Client: Which surface of the target does the binder cover?

Consultant: A largely helical face of a Sphingobium DUF6285 domain-containing protein, plus a loop between its helices. The 88-residue minibinder meets it mainly through its third and fourth helices. Every structure and outcome here is computed, with no experimental check.

Client: The target sequence is: MLDRPGPDNFLTAVIATLRSVIEHLPARKQFEVRVAINALGLVQRELSLGIASETRERARLQALLGMDGDLEMLNEALCVQLREKGADGMNAQVAAHLWETTLEKIRVDQPNYPTLRTLSDDKD

The starting binder is: DDEFDFDLSDEFIELIEKLFEELFSDYPDLFKKFMRNPKKKEFFKNMLSNIFGKPVEEMSKEELKDKLIIGIYTMINLMNLLKKYGFD

A model of the two together, with the target as the first chain:
Amino acid sequence: MLDRPGPDNFLTAVIATLRSVIEHLPARKQFEVRVAINALGLVQRELSLGIASETRERARLQALLGMDGDLEMLNEALCVQLREKGADGMNAQVAAHLWETTLEKIRVDQPNYPTLRTLSDDKD
Amino acid sequence: DDEFDFDLSDEFIELIEKLFEELFSDYPDLFKKFMRNPKKKEFFKNMLSNIFGKPVEEMSKEELKDKLIIGIYTMINLMNLLKKYGFD
Repeated sequence: MLDRPGPDNFLTAVIATLRSVIEHLPARKQFEVRVAINALGLVQRELSLGIASETRERARLQALLGMDGDLEMLNEALCVQLREKGADGMNAQVAAHLWETTLEKIRVDQPNYPTLRTLSDDKD
Repeated sequence: DDEFDFDLSDEFIELIEKLFEELFSDYPDLFKKFMRNPKKKEFFKNMLSNIFGKPVEEMSKEELKDKLIIGIYTMINLMNLLKKYGFD
């Protein structure tokens, strides 16, 4: 059921506290607190999704480059390969990797991205 | 319908440019600056060729737009990665 408590549990509690007091504040303070809640929500999504996304990104890079390393080393090696091979370096495996990395980045950074919004509007 | 008969031609790149301008209207010259570099242009064409993998006629209009939007963001992310490590 639960893996472990993490920073997202702390952020959930802080956000809940802010929501519980926001309507008792002057209008200008309500706006400021809503901005803070949105910022904390973004941090929460980055923490809970970002580590898993980086693990998958590293695994894909290791497979396509045939080498081990941290994400920074692997991304630098990819850039070297693209420089050395030119357009031929943008093969199917590299393109699929970059595409998947972008999709995962969007899920973390922009949960209301138009593609996600369009899917939620398909109700009928 | 508005679907085009695509290969990875300059006409396809013009479609991508129009979508880029719509999505990033606050940065009207960004795509043109990017596409002036022949190497970056060729990377973009090869990336899209590998991503689409099927004729445009087999895509719904929504699928095509979604894929082009993700393709544009993918290329922007690649540009940032190359810049970070001092390439181009």

Each round makes swaps in the baseline, the best binder so far. Take phenylalanine 43 to tyrosine, isoleucine 51 to glutamate and leucine 81 to phenylalanine. Phe43 rests on target Leu82 and the Gly86 to Met90 stretch, Ile51 on target Ala95 and Trp99, and Leu81 on target Asn75 and Cys79. Is affinity likely to rise or fall?

Consultant: It is predicted to fall sharply, and no reliable pose emerges. Placing a charge against nonpolar Trp99 could be costly, but any of the swaps may be responsible.

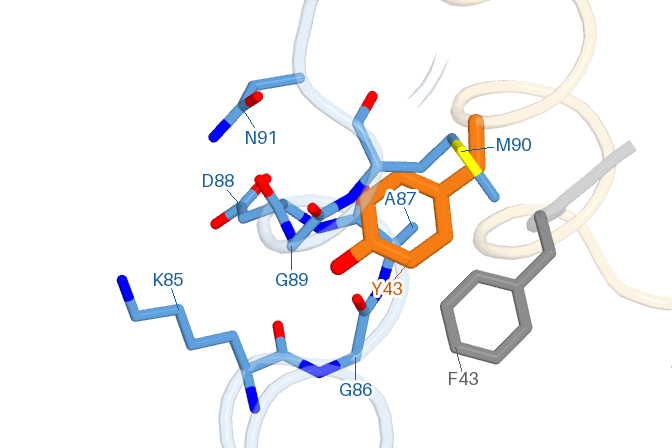
Phenylalanine 43 to tyrosine, overlaid on the baseline pose near target Gly86, Ala87 and Met90, with the old side chain gray, the new orange and the target's residues blue. Here and below, any dashes link polar atoms that lie close in one sampled model; some don't hold up in repeat predictions, and the text doesn't count them.

Client: Do tyrosine 73 to glutamate, threonine 74 to tyrosine and phenylalanine 87 to leucine hurt or help? Tyr73 touches target Ile106, Thr74 touches target Leu98 and hydrogen-bonds to Thr102, and Phe87 covers target Cys79, Val80 and Arg83.

Consultant: They hurt predicted binding badly, leaving the binder's placement uncertain. A tyrosine may simply be too large for the spot Thr74 occupies.

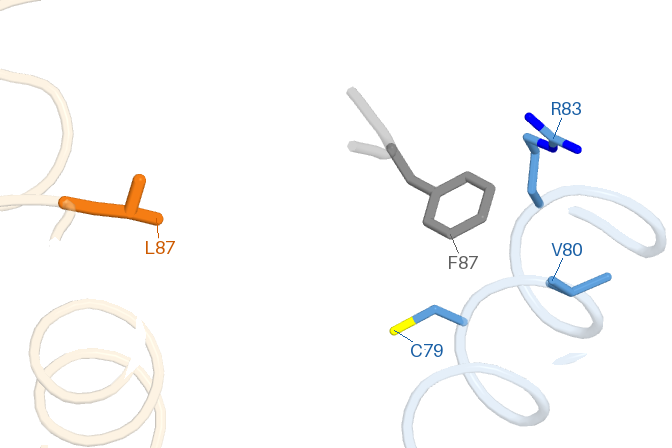
Phenylalanine 87 to leucine, overlaid on the baseline pose beside target Cys79, Val80 and Arg83.

Client: Is it neutral to change glutamate 42 to alanine, methionine 47 to phenylalanine and leucine 78 to tyrosine? They respectively graze target Ala87, touch Met90 and lie against Leu98.

Consultant: No, the prediction is strongly detrimental. Phe47 adds target Ala95 and Trp99, while Tyr78 leaves target Leu98 for Leu82. The two rings may crowd an interface suited to aliphatic side chains.

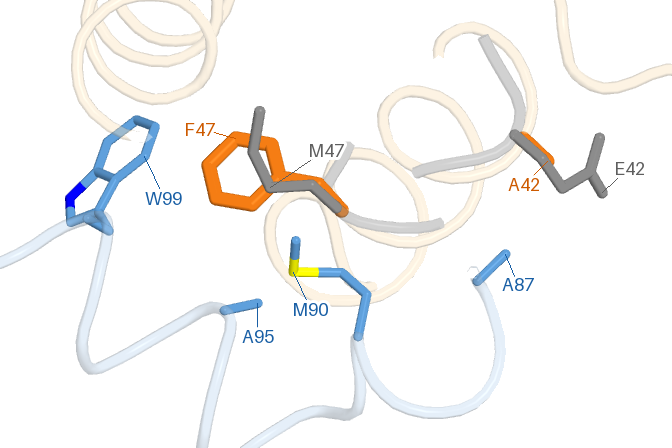
Methionine 47 to phenylalanine and glutamate 42 to alanine, with target Ala87, Met90, Ala95 and Trp99.

Client: Consider phenylalanine 43 to methionine, asparagine 50 to proline and leucine 82 to alanine. Phe43 sits by the target's loop, Asn50 hydrogen-bonds to the backbone of target Met90 and Ala92, and binder Leu82 meets target Cys79. True or false: variant and baseline bind about equally?

Consultant: False; the variant is predicted to bind worse. Met43 keeps the same partners, but Pro50 loses the hydrogen bonds, Ala82 hardly reaches Cys79, and the pose shifts. Proline may also distort the third helix.

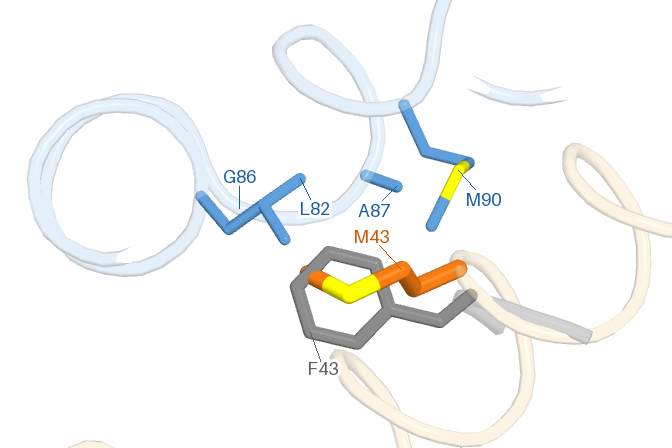
Phenylalanine 43 to methionine, with target Leu82, Gly86, Ala87 and Met90.

Client: Would asparagine 46 to methionine, isoleucine 51 to asparagine and threonine 74 to serine gain or lose affinity? Asn46 hydrogen-bonds to target Ala87's backbone, Ile51 touches target Ala95 and Trp99, and Thr74 meets target Leu98 and Thr102.

Consultant: Likely neither; predicted affinity holds, and the baseline stays. Met46 gives up its hydrogen bond, Asn51 makes one to Ala95's backbone, and Ser74 keeps the bond to Thr102 while losing Leu98. Gains and losses plausibly cancel.

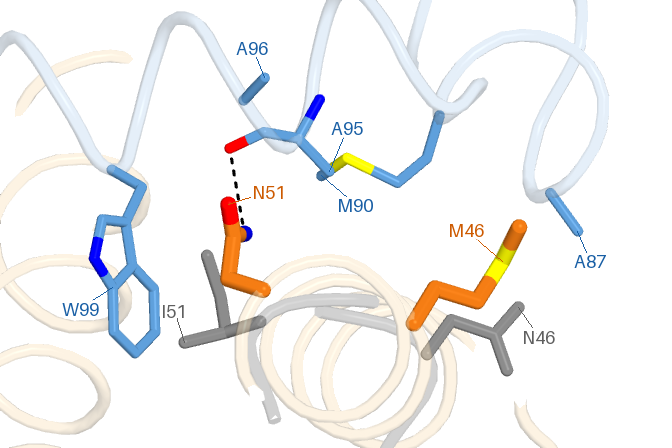
Asparagine 46 to methionine and isoleucine 51 to asparagine, with the old binder overlaid on the new pose near target Ala87, Met90, Ala95 and Trp99.

Client: Do glutamate 42 to lysine, phenylalanine 43 to isoleucine and tyrosine 73 to histidine help or hurt? Glu42 brushes target Ala87, Phe43 lies on target Leu82 and the loop, and Tyr73 on target Ile106.

Consultant: They help in the prediction, and all three enter the baseline. Ile43 retains target Leu82, Gly86 and Met90, His73 retains Ile106, and Lys42 remains peripheral. The pose shifts, and binder Lys39 now hydrogen-bonds to target Arg83's backbone. Smaller side chains may let the binder settle better, though no swap is isolated.

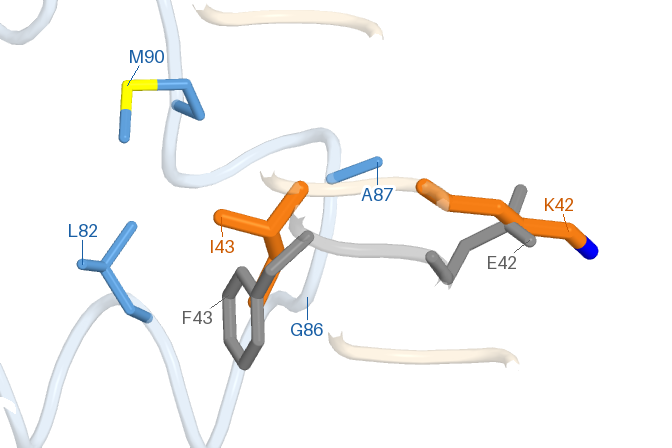
Phenylalanine 43 to isoleucine and glutamate 42 to lysine, with target Leu82, Gly86, Ala87 and Met90.

Client: Are isoleucine 70 to leucine, histidine 73 to phenylalanine and tyrosine 85 to glutamate neutral? Ile70 touches target Trp99 and Leu103, and His73 target Ile106. Tyr85 spans target Glu72, Asn75, Glu76 and Cys79, hydrogen-bonding to Glu72's backbone.

Consultant: No, modelled binding is far weaker. Leu70 and Phe73 both reach target Leu119, but Glu85 loses the hydrogen bond and sits near Glu76. Repulsion between those negative charges is a likely contributor.

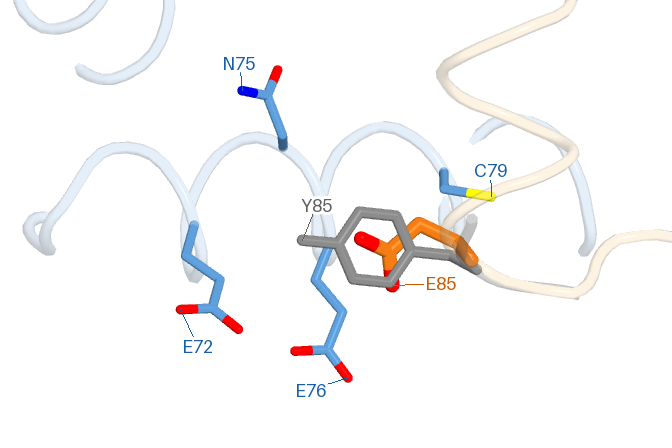
Tyrosine 85 to glutamate, with target Glu72, Asn75, Glu76 and Cys79.

Client: Take asparagine 46 to lysine, isoleucine 70 to leucine and asparagine 77 to tyrosine. Asn46 bonds to target Ala87's backbone, Ile70 meets target Trp99 and Leu103, and Asn77 bonds to target Thr102. I claim binding about equals the baseline's. True?

Consultant: True, as predicted, so nothing is kept. Lys46 touches only target Met90, and Leu70 adds target Thr102 and Leu119. Tyr77 hydrogen-bonds to target Glu57 and lies against Leu98, Thr101 and Lys105. The lost asparagine bonds may offset these additions.

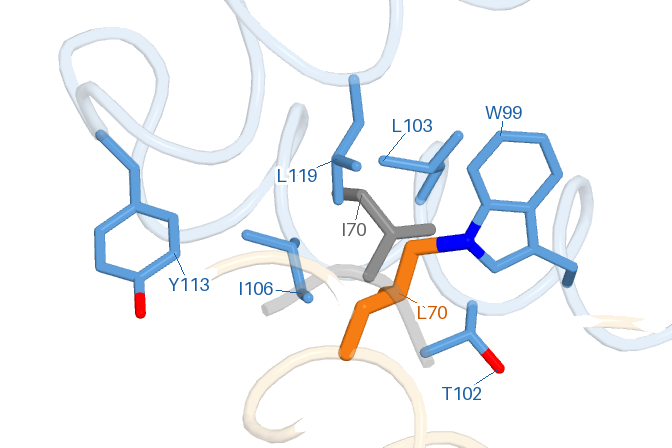
Isoleucine 70 to leucine, with target Trp99, Thr102, Leu103 and Leu119.

Client: How does affinity move with isoleucine 43 to leucine, lysine 65 to tryptophan and asparagine 77 to glutamine? Ile43 touches target Leu82, Gly86 and Met90, Lys65 has no lasting contact, and Asn77 bonds to target Thr102.

Consultant: A large loss is expected. The binder docks differently: Leu43 disengages, Trp65 lands on target Cys79, Leu82 and Arg83, and Gln77 bonds to target Tyr113. An exposed tryptophan may encourage a competing arrangement.

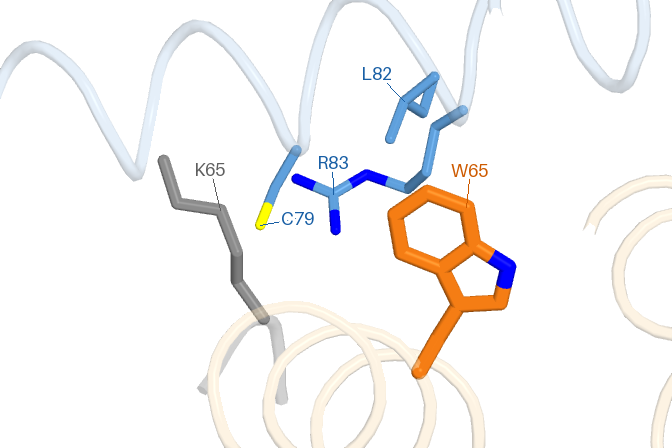
Lysine 65 to tryptophan, with the old binder overlaid on the new pose near target Cys79, Leu82 and Arg83.

Client: Do lysine 61 to phenylalanine, histidine 73 to arginine and tyrosine 85 to isoleucine hurt or help? Lys61 is clear of the target, His73 touches target Ile106, and Tyr85 covers the patch around target Glu72.

Consultant: They hurt greatly in the prediction, with no trustworthy pose. Isoleucine lacks tyrosine's reach and hydroxyl, which may be part of the reason.

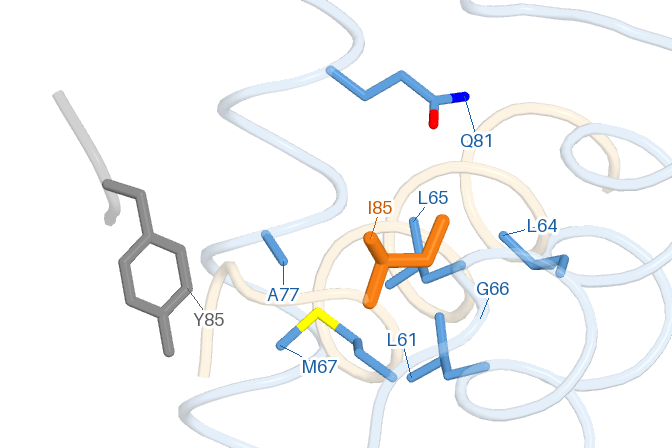
Tyrosine 85 to isoleucine, overlaid on the baseline pose, with target Leu61, Leu64, Leu65 and Met67.

Client: Is the set of leucine 23 to arginine, leucine 64 to glutamate and lysine 67 to isoleucine neutral? Neither leucine steadily meets the target, while Lys67 lies on target Trp99.

Consultant: No, it is predicted to be detrimental. Ile67 still touches Trp99, and the new charges stay off the interface. The contacts don't explain the loss; replacing the leucines might unsettle the binder's own fold.

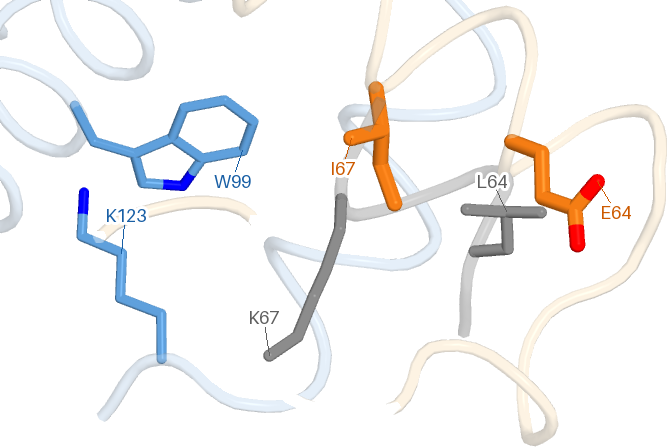
Lysine 67 to isoleucine and leucine 64 to glutamate, with target Trp99 and Lys123.

Client: Consider leucine 23 to isoleucine, asparagine 46 to glutamine and asparagine 77 to tyrosine. Leu23 is off the interface, and the asparagines bond to target Ala87 and Thr102 respectively. True or false: binding stays about equal?

Consultant: True, by the prediction, and the baseline stands. Ile23 grazes target Tyr113, Gln46 touches Ala87 and Met90 without the hydrogen bond, and Tyr77 again reaches target Glu57. It looks like another even trade.

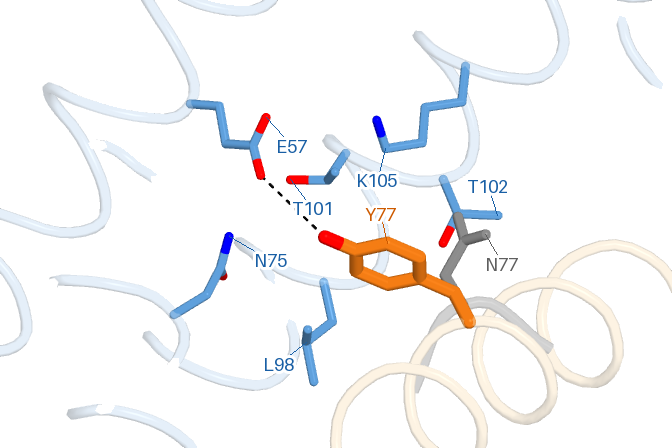
Asparagine 77 to tyrosine, with target Glu57, Leu98, Thr101 and Lys105.

Client: Do histidine 73 to isoleucine, leucine 81 to methionine and leucine 82 to tyrosine gain or lose affinity? His73 meets target Ile106, Leu81 target Asn75 and Cys79, and binder Leu82 the target's Cys79 and Leu82.

Consultant: They are expected to lose a great deal. Ile73 trades Ile106 for target Thr102, which binder Thr74 stops packing against. Met81 loses Cys79, while Tyr82 keeps its partners. The fourth helix probably seats less well.

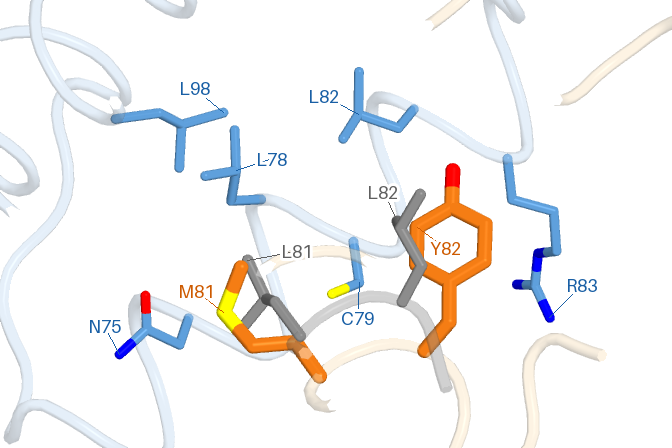
Leucine 81 to methionine and leucine 82 to tyrosine, with target Asn75, Cys79 and Leu82.

Client: Do leucine 23 to glutamine, asparagine 46 to lysine and asparagine 77 to tyrosine help or hurt? Leu23 has no steady partner, Asn46 bonds to target Ala87, and Asn77 to target Thr102.

Consultant: They help predicted binding, and all three join the baseline. Lys46 touches target Ala87 and Met90. Tyr77's ring lies on target Leu98, Thr101 and Lys105, with its hydroxyl well suited to Glu57. Yet Lys46 and Tyr77 only tied when combined with Leu70, and Gln23 makes no steady contact, so the contacts leave the gain unexplained.

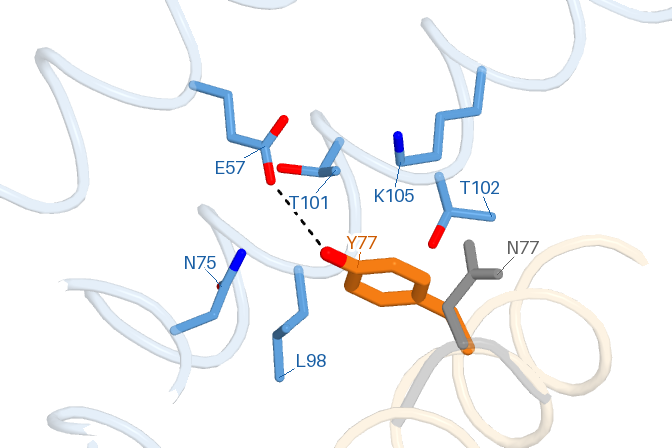
Asparagine 77 to tyrosine, beside target Glu57, Leu98, Thr101 and Lys105.

Client: Are isoleucine 43 to tyrosine, lysine 65 to tyrosine and histidine 73 to tryptophan neutral? Ile43 meets target Leu82, Gly86 and Met90, Lys65 skims target Ser120 and Asp124, and His73 touches target Ile106.

Consultant: No, computed binding is weaker. Tyr43 hydrogen-bonds to target Leu82's backbone and Trp73 to target Tyr113, while Tyr65 finds no partner. Binder Lys39, however, loses target Arg83 and Gly86, perhaps displaced by the added bulk.

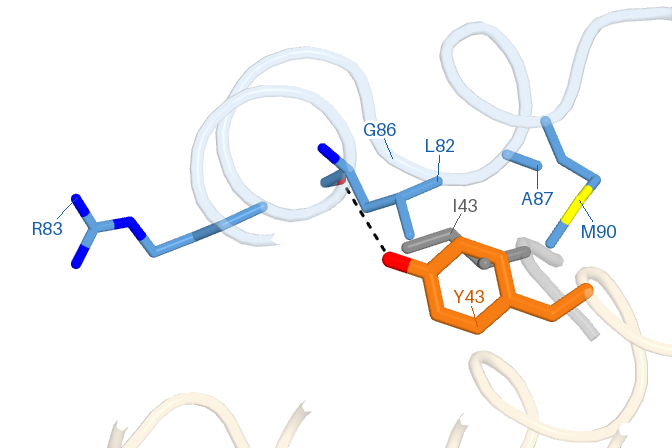
Isoleucine 43 to tyrosine, with target Leu82, Arg83, Gly86 and Met90.

Client: Take isoleucine 51 to tryptophan, aspartate 66 to arginine and leucine 78 to arginine, which respectively touch target Trp99, Leu116 and Leu98. True or false: variant and baseline bind about equally?

Consultant: False; predicted binding is far worse, with no dependable pose. Arg78 would bring a charge against a leucine and Trp51 could crowd Trp99, but neither explanation is isolated.

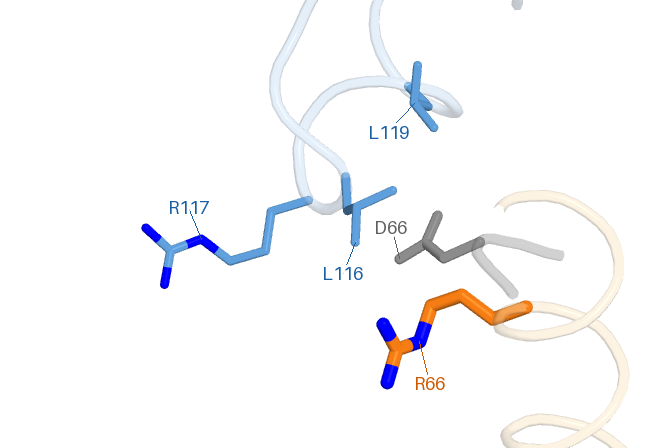
Aspartate 66 to arginine, overlaid on the baseline pose near target Leu116, Arg117 and Leu119.

Client: Which design is best overall, and what does this target want?

Consultant: The best carries Gln23, Lys42, Ile43, Lys46, His73 and Tyr77. It has a confidently modelled interface and is predicted to bind better than the start: DDEFDFDLSDEFIELIEKLFEEQFSDYPDLFKKFMRNPKKKKIFKKMLSNIFGKPVEEMSKEELKDKLIIGIHTMIYLMNLLKKYGFD

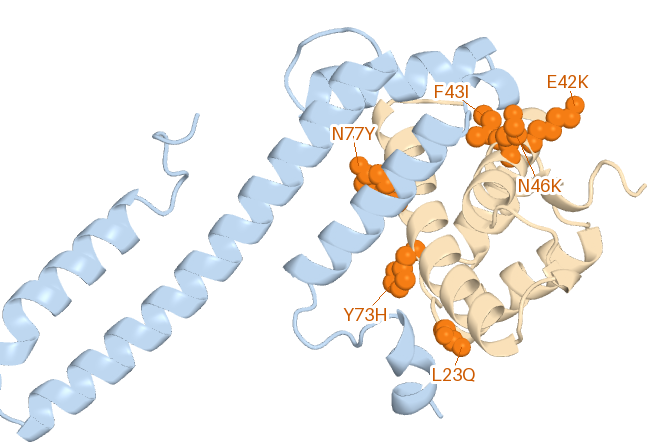
The final complex, with the target pale blue, the binder pale orange and side chains that differ from the start as orange spheres.

Consultant: The predictions favor moderately sized nonpolar side chains at the center: binder Ile43 and Met47 on target Met90, Ile51 and Ile70 on target Trp99, Leu78 on target Leu98, and Leu81 and Leu82 on target Cys79. They favor a small hydroxyl at binder position 74 for target Thr102, histidine at 73 against target Ile106, and tyrosines at 77 and 85 reaching target Glu57 and Glu72. Binder Lys39 and Asn50 supply hydrogen bonds to the target's backbone, while position 46 tolerates several side chains.

Since swaps always come in groups, the cautions are inferences. The predictions favor avoiding large rings or charges at binder positions 51 and 78, bulk at 74, proline at 50, exposed aromatics at 65, and a negative charge at 85 beside target Glu76.